# Nanobody mutations against a DUF1036 domain-containing protein

Target, a DUF1036 domain-containing protein from Hyphomicrobiales: MAHGGQAEAAFRVCNQSVTLYNVAIGAEIDKKFATEGWWTLPGNTCVTPIKEDLTDLKLRYVYIYATTATGDSAFEGNWDMCVDTKRFKIEKVQDQPWDCWVRGLVQAKFKEVDTGDTGSWTVFIRPDDKP

Starting nanobody, numbered sequentially along its chain: QVQLVESGGGLVQAGGSLRLSCTASGRTSGIRPAAWFRQAPGKEREFLATVWFSDGKTYYMDSVKGRFTISRDKGKNTVYLQMDSLKPEDTAVYYCTAQSLAGGAQIYWGQGTQVTVSS

A model of the two together, with the target as the first chain:
Amino acid sequence: MAHGGQAEAAFRVCNQSVTLYNVAIGAEIDKKFATEGWWTLPGNTCVTPIKEDLTDLKLRYVYIYATTATGDSAFEGNWDMCVDTKRFKIEKVQDQPWDCWVRGLVQAKFKEVDTGDTGSWTVFIRPDDKP
Amino acid sequence: QVQLVESGGGLVQAGGSLRLSCTASGRTSGIRPAAWFRQAPGKEREFLATVWFSDGKTYYMDSVKGRFTISRDKGKNTVYLQMDSLKPEDTAVYYCTAQSLAGGAQIYWGQGTQVTVSS
């Protein structure tokens, strides 16, 4: 058990809305890029998809996708990556736009998060704005 | 809770054409990409082509590129597959599929429509 303020180093996602999201992430760990999901993220809770210190993992860029029960995305992303209908960890094999279809997977647009070479980072889903 | 219904299959002679249609109903607001697959007897299901509803961007596998054209009618929630220069090896059950990211990821399949190409 390590002490020294490292217990909370990680990549965290905190939902500041009342809406339930399902979250997926993409990251390159040990020279292998993969997407992983789903974390269920109820309103006013957090999850920690990456528990290790980000600098120890040499991980600056993390990719995130989050969706509601009606298909509304929490983030505007432009990075095409694959997800699955159930719990998954999918290693990237090809860079072609239709790779997800050929593999029987679902394509989603992930947002790039620049963690700024820090050991920890928190992404927030903001409260919904209603008229 | 999306239902996909294919139509337009049938018997056609080699060199002929068919146009398949696939209409989505139910909770369709989250549907974005759609595609066509086929499965010949004793073979694995084969991806053919996809189209994005938002911008109409398309992709084709080499086996059908130049002969098949996928398109969509966004207002009718309908995807089409125009098949020209048909060959006996195109004989298969053709499946429409669509994806949604509502509540994670969802994949929907139609029941399929038979296409038979005689020589």

All structures and binding changes here are computed predictions, not measurements.

## Candidate 1

Problem: Say we engineer A34V into the starting binder. Is the prediction a gain, a loss, or no real change in binding?

Solution: A large predicted loss. Binder A34, in CDR1, only grazes target W101, and with valine the model cannot place the binder reliably. Both neighbors, P33 and A35, rest against W101, so a branched side chain may disturb their arrangement. The starting design remains the template, the best design so far.

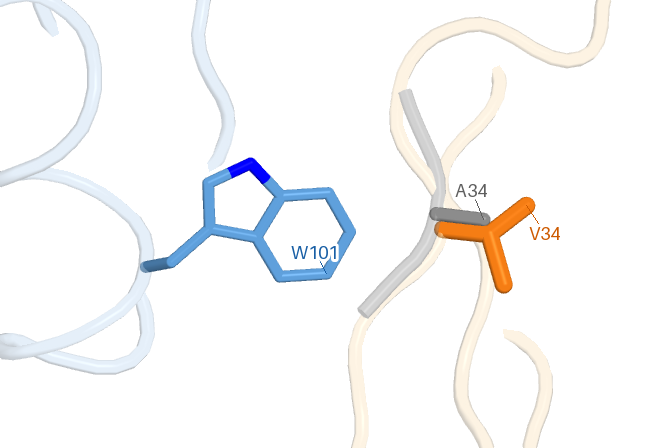
A34V beside target W101, with the old side chain gray, the new one orange and the target blue. Dashes in these pictures mark polar contacts in a single prediction; the description keeps to bonds found in a majority of the models.

## Candidate 2

Problem: Is predicted binding diminished in the L101D variant?

Solution: Yes, severely. Binder L101, in CDR3, lies against target strand residues Y65, V106 and A108, and its backbone hydrogen-bonds to target T67. Aspartate yields no trustworthy pose, probably because this largely nonpolar patch cannot compensate a charge for losing its water.

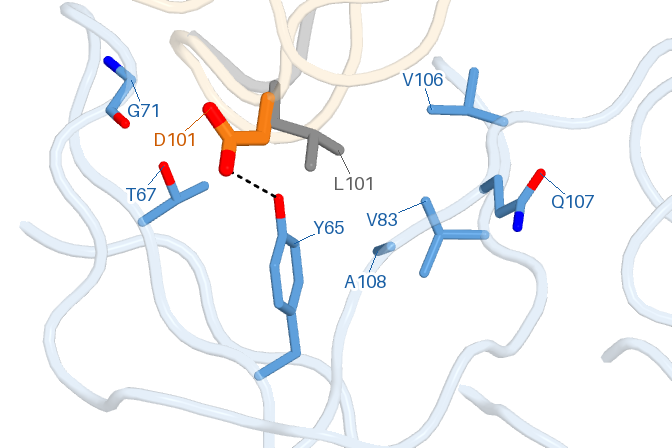
L101D among target Y65, T67, V106 and A108.

## Candidate 3

Problem: What is G104A expected to do to binding?

Solution: It weakens predicted binding. Binder G104, in CDR3, makes only glancing contact with target N22, W38 and T67, yet alanine leaves the pose uncertain. The loop may need glycine's small size or backbone freedom.

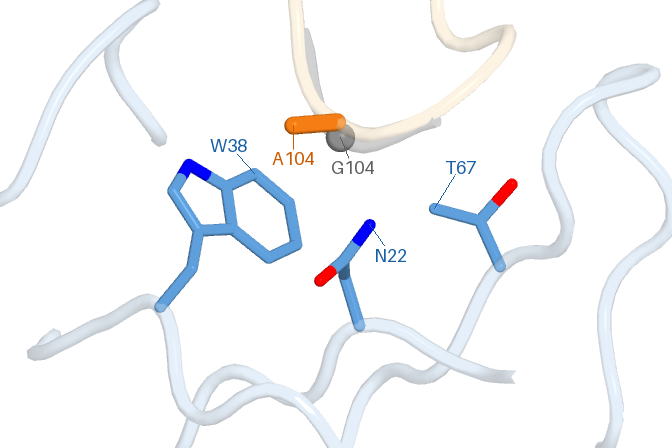
G104A near target N22, W38 and T67.

## Candidate 4

Problem: Suppose we introduce P33G. Does modelled binding rise, fall or hold?

Solution: It rises, and P33G joins the template. Proline in CDR1 packs against target W101, whereas glycine hardly reaches it. Binder W52 now meets W101, and binder I107 exchanges target T85 for target G104. Binder G103 moves its backbone hydrogen bond from target T68 to A69, while binder L101 loses its bond to T67. Removing the rigid ring may let the surrounding loops settle more favorably.

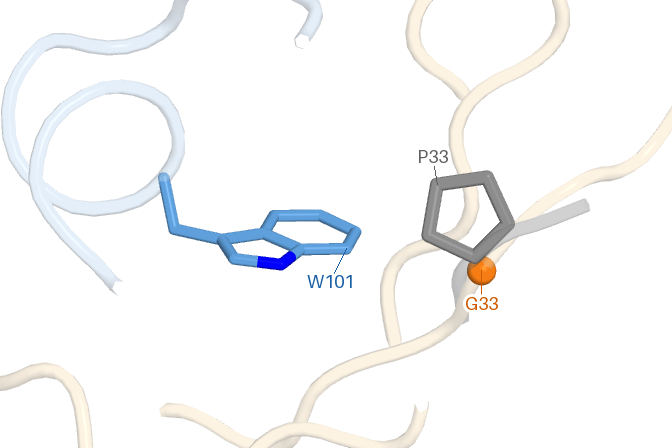
P33G beside target W101.

## Candidate 5

Problem: Does Q99A diminish predicted binding?

Solution: No, it enhances it, and Q99A is carried forward. In CDR3, alanine keeps glutamine's packing on target W101 and V106 but gives up hydrogen bonds to the backbone of target L105 and Q107. Other bonds appear: binder R32 to the target G71 backbone, the binder L101 backbone to T67, and the binder G103 backbone to N22 in place of A69. A smaller side chain plausibly lets the loops seat better.

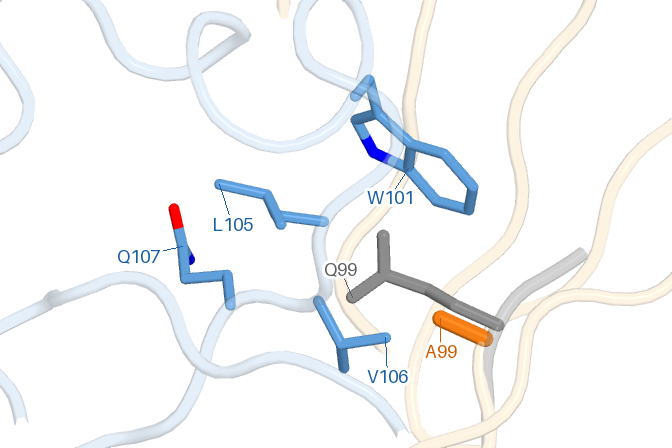
Q99A with target W101, L105, V106 and Q107.

## Candidate 6

Problem: How does G30N affect computed binding?

Solution: It weakens it. Binder G30, in CDR1, skims target loop residues T70 and G71. Asparagine packs against T70, but binder A105 loses contact with target D84. The new contact may not repay the shift in fit or the loss of glycine's flexibility.

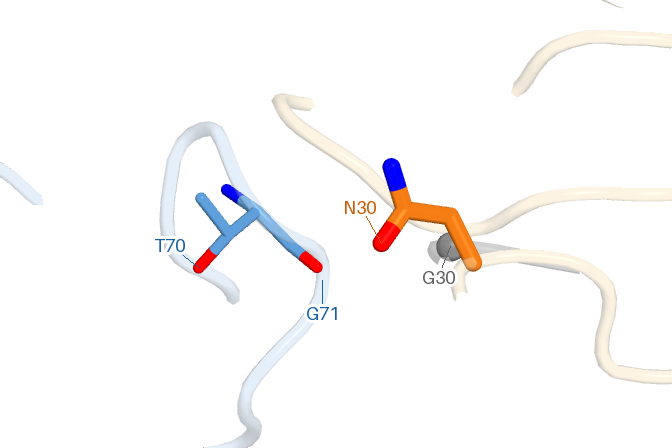
G30N near target T70 and G71.

## Candidate 7

Problem: Say we put G104A into the current template, which carries P33G/Q99A. Predicted gain, loss, or no real change?

Solution: A predicted loss. This time there is a pose to inspect: binder A104 presses on target W38, which glycine only brushes. The same outcome on two templates suggests that this CDR3 position needs glycine more than it needs extra contact.

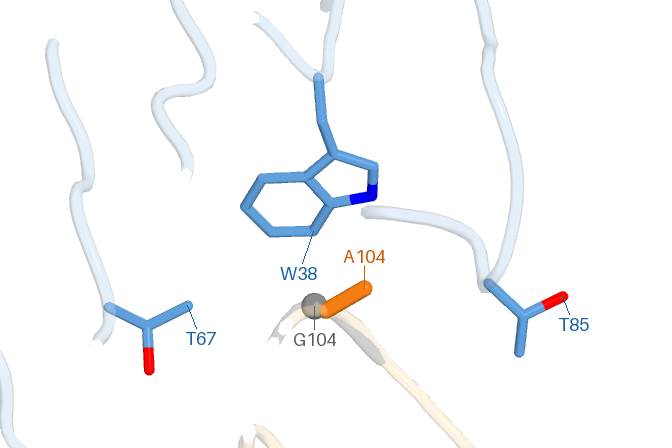
G104A with target W38, T67 and T85.

## Candidate 8

Problem: Is modelled binding diminished in the W52T/A99Q variant?

Solution: Yes, it is diminished. Binder W52, in CDR2, covers target W101 and Q107, while threonine scarcely reaches Q107. Binder Q99 restores its hydrogen bonds to the target L105 and Q107 backbone, but binder G103 loses its bond to N22, and CDR3 packing shifts from target D84 and G104 to T85. Both the lost aromatic surface and the reversal of Q99A could contribute, and this pair cannot separate them.

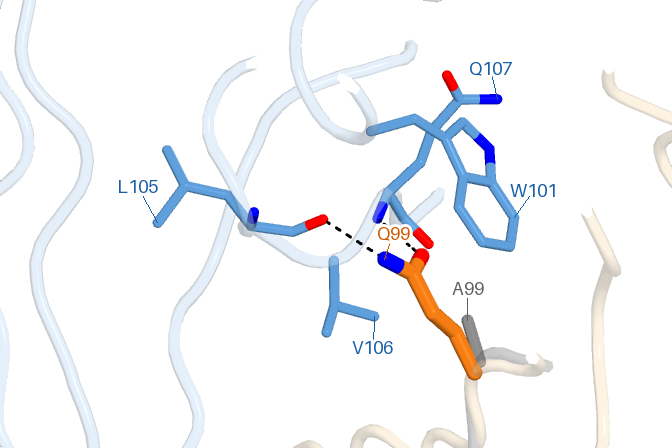
A99Q with target W101, L105, V106 and Q107.

## Candidate 9

Problem: What does L101P do to predicted binding?

Solution: It weakens it sharply, leaving no dependable pose. Proline is nonpolar, but it lacks leucine's reach toward target Y65, V106 and A108. It also constrains CDR3 and has no backbone NH to donate, which could disrupt the hydrogen bond to target T67.

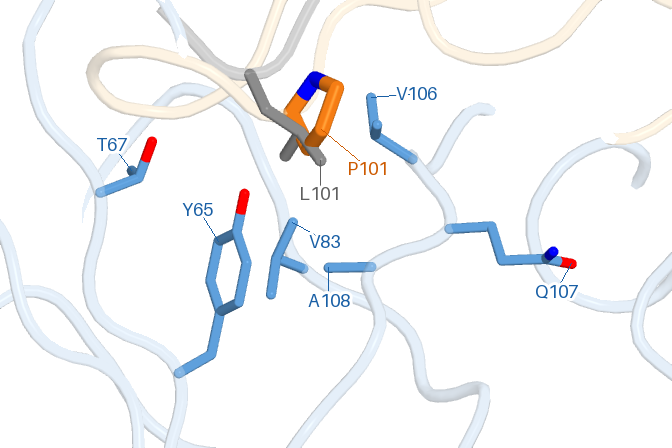
L101P among target Y65, T67, V106 and A108.

## Candidate 10

Problem: Say we engineer S29F/I107R into the binder. Is a gain, a loss, or no real change in binding expected?

Solution: A predicted gain, and both mutations enter the template. In CDR1, phenylalanine packs on target T70, which serine only grazes. In CDR3, arginine keeps isoleucine's contacts with target G104, L105 and V106, adds packing on W101, and hydrogen-bonds to the backbone of W101 and L105. Its long stem and polar tip suit a site offering both nonpolar surface and backbone carbonyls, but neither mutation can be credited alone.

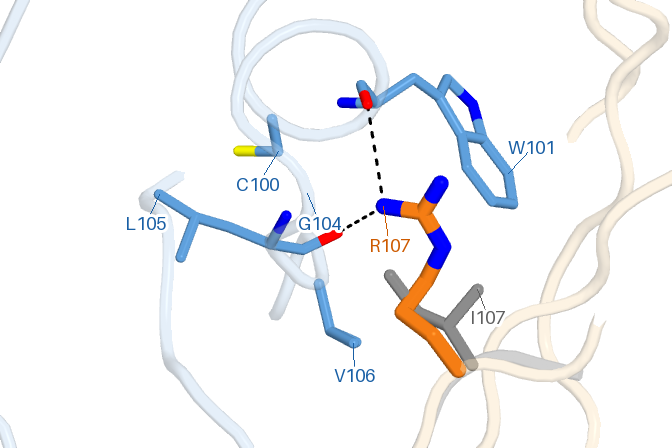
I107R with target W101, G104, L105 and V106.

## Candidate 11

Problem: Is predicted binding diminished by R107L?

Solution: No, it is about the same, and the template keeps arginine. Binder L107 still packs on target W101, G104 and V106, though both hydrogen bonds and the L105 contact disappear. Binder A105 picks up target V83. Arginine's bonds therefore seem dispensable when this packing is preserved.

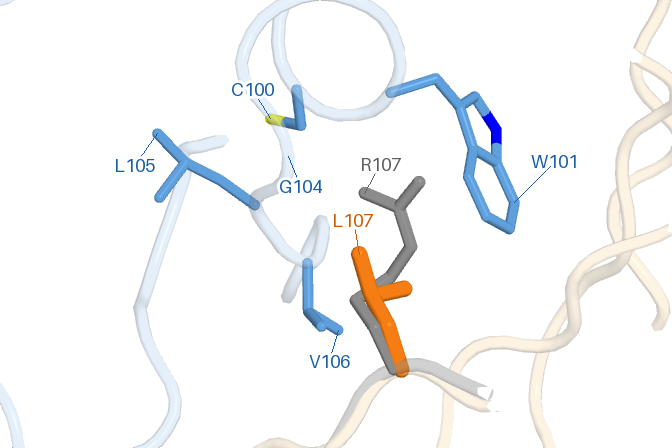
R107L with target W101, G104, L105 and V106.

## Candidate 12

Problem: What is the computed effect of G104P/R107I on binding?

Solution: It weakens binding greatly, and the pose becomes unreliable. The pair replaces the binder glycine near target N22, W38 and T67, along with the arginine bonded to target W101 and L105. Proline is the likelier cause, since earlier templates accommodate I107 and even alanine is unfavorable at binder position 104, but it is not tested alone.

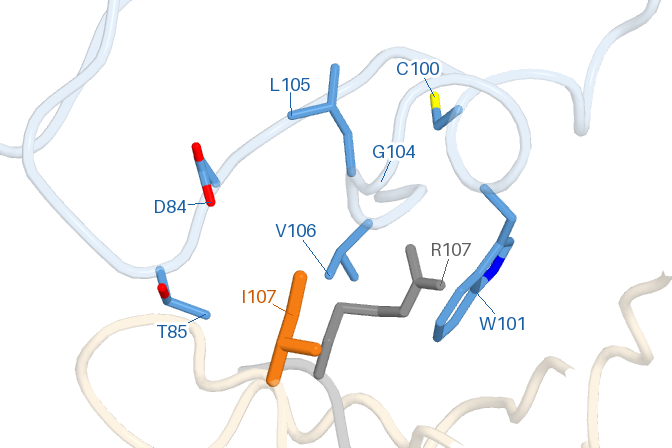
R107I with target W101, G104, L105 and V106.

## Candidate 13

Problem: Suppose the binder carries Y59M. Does predicted binding rise, fall or hold?

Solution: It falls. In the template, CDR2 residue Y59 rests on target P97, and methionine touches both P97 and W98. The contacts do not explain the loss, although a flat aromatic ring may suit the proline better than a flexible chain does.

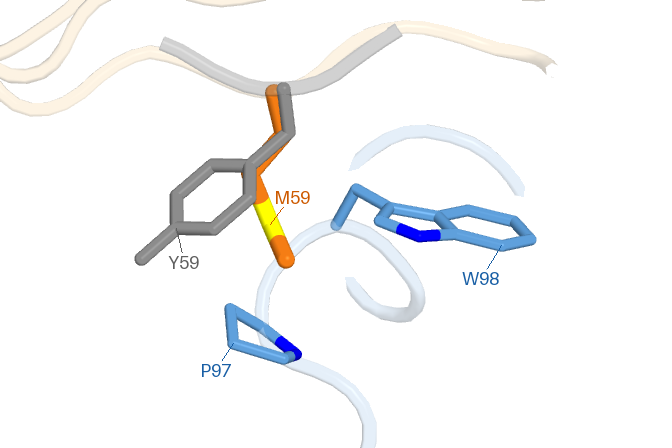
Y59M beside target P97 and W98.

## Candidate 14

Problem: Is binding expected to be diminished in the R32Q variant?

Solution: No, predicted binding is essentially unchanged, and R32 stays. This CDR1 arginine hydrogen-bonds to the target G71 backbone, whereas glutamine bonds to the target Q107 backbone. Binder Y59 gains contact with target W98, and binder R107 loses its packing on target L105. One backbone bond seems to substitute for the other, with no need for a positive charge.

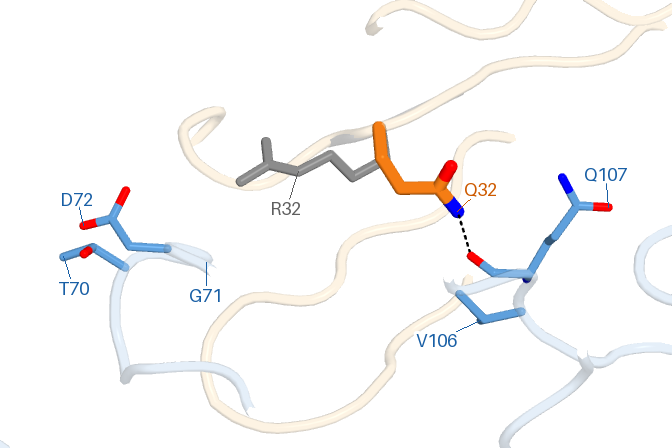
R32Q with target G71 and Q107.

## Candidate 15

Problem: What does A102V/G103W do to modelled binding?

Solution: It weakens it greatly. In CDR3, valine retains alanine's contact with target T70. Tryptophan packs on target A69, but glycine's backbone hydrogen bonds to target N22 and T68 vanish. Binder A105 and R107 also lose packing on target D84 and L105, respectively. Added bulk probably displaces a close-fitting loop, though the blame cannot be assigned to one mutation.

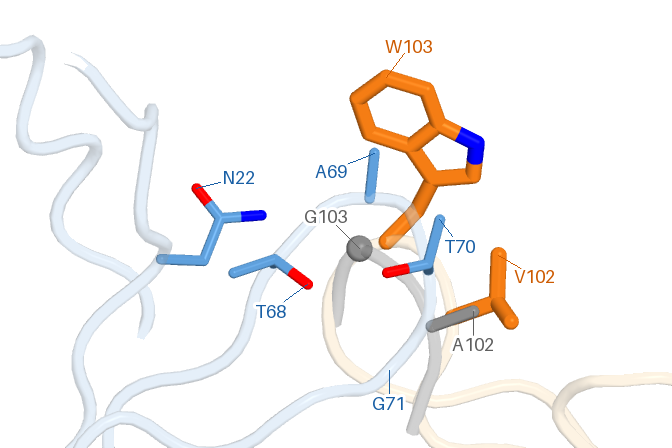
A102V/G103W with target N22, T68, A69 and T70.

## Candidate 16

Problem: Say we engineer T97R into the binder. Predicted gain, loss, or no real change?

Solution: A large predicted loss. At the base of CDR3, both threonine and arginine touch target W101. However, binder R107 loses its packing and hydrogen bond with W101 and gains a bond to the target G104 backbone. A second long, positive side chain may crowd or repel R107 and spoil the fit around the tryptophan.

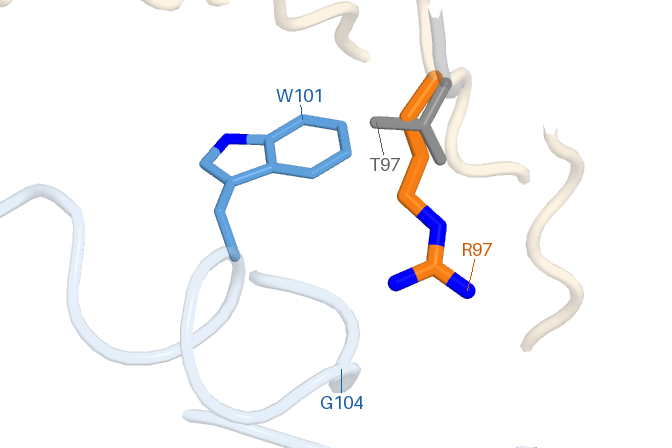
T97R beside target W101 and G104.

## Candidate 17

Problem: Does L101E diminish computed binding?

Solution: Yes, severely, and no credible pose emerges. Glutamate is longer than aspartate but still brings a negative charge to where binder L101 meets target Y65, V106 and A108. Together, the three substitutions suggest that this position needs both nonpolar bulk and an ordinary backbone.

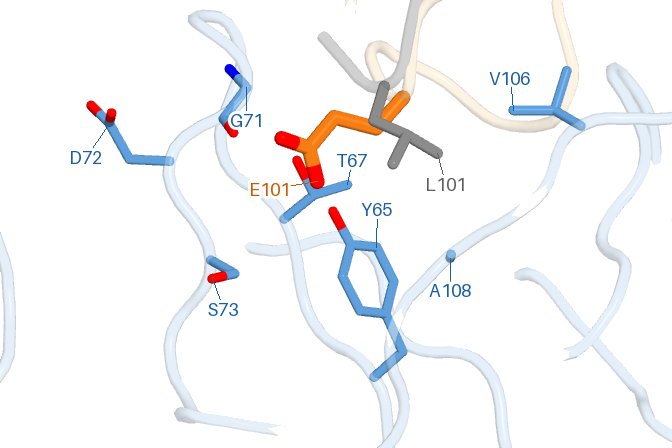
L101E laid onto the template's pose, near target Y65, T67, V106 and A108.

## Candidate 18

Problem: What is Y59R predicted to do to binding?

Solution: It weakens it. Binder R59 trades tyrosine's packing on target P97 for a salt bridge to target D99, and binder D55 forms another with target K109. Meanwhile, binder framework residues F47 and M61 lose contact with target W98. The salt bridges apparently do not make up for the lost packing and, as with methionine, the missing aromatic ring may matter.

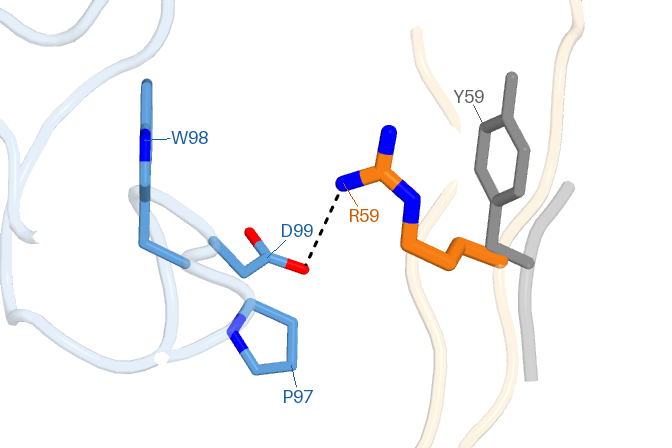
Y59R with target P97, W98 and D99.

## What this target wants

The best design carries S29F/P33G/Q99A/I107R. Its modelled interface is confident, and its predicted binding is far better than that of the starting design.

Final sequence: QVQLVESGGGLVQAGGSLRLSCTASGRTFGIRGAAWFRQAPGKEREFLATVWFSDGKTYYMDSVKGRFTISRDKGKNTVYLQMDSLKPEDTAVYYCTAASLAGGAQRYWGQGTQVTVSS

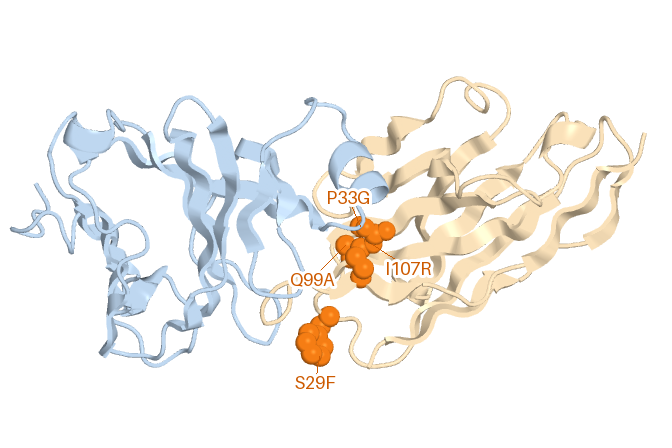
The final complex, with the target pale blue, the binder pale orange and the side chains that differ from the start as orange spheres.

The predictions favor enclosing target W101, a helix residue, with a mix of aromatic and compact side chains. Binder F37, F47 and W52 supply the rings, and A35, T50, T97 and A99 the smaller surfaces, with T50 adding a hydrogen bond. Several of these are never varied, so their importance is inferred from contacts. Nearby, binder F47 and M61 cover target W98, and tyrosine is preferred at binder position 59, against target P97.

Along the target's strands, the predictions favor leucine at binder position 101 for the Y65, V106 and A108 patch. Small residues follow it in CDR3: A102, G103 and G104 plausibly let the backbone approach closely enough to bond with target N22, T67 and T68. Binder position 107 accepts arginine or leucine against target W101, G104 and V106. In CDR1, glycine is favored at 30 and 33, arginine or glutamine serves at 32, and F29 meets target T70, though its benefit is seen only together with I107R.

The predictions argue against acidic residues or proline at binder position 101, arginine at 97, valine at 34, and added bulk across 102 to 104. Extra contacts, hydrogen bonds or salt bridges do not reliably improve predicted binding, and preserving the close fit of the loops appears to matter more.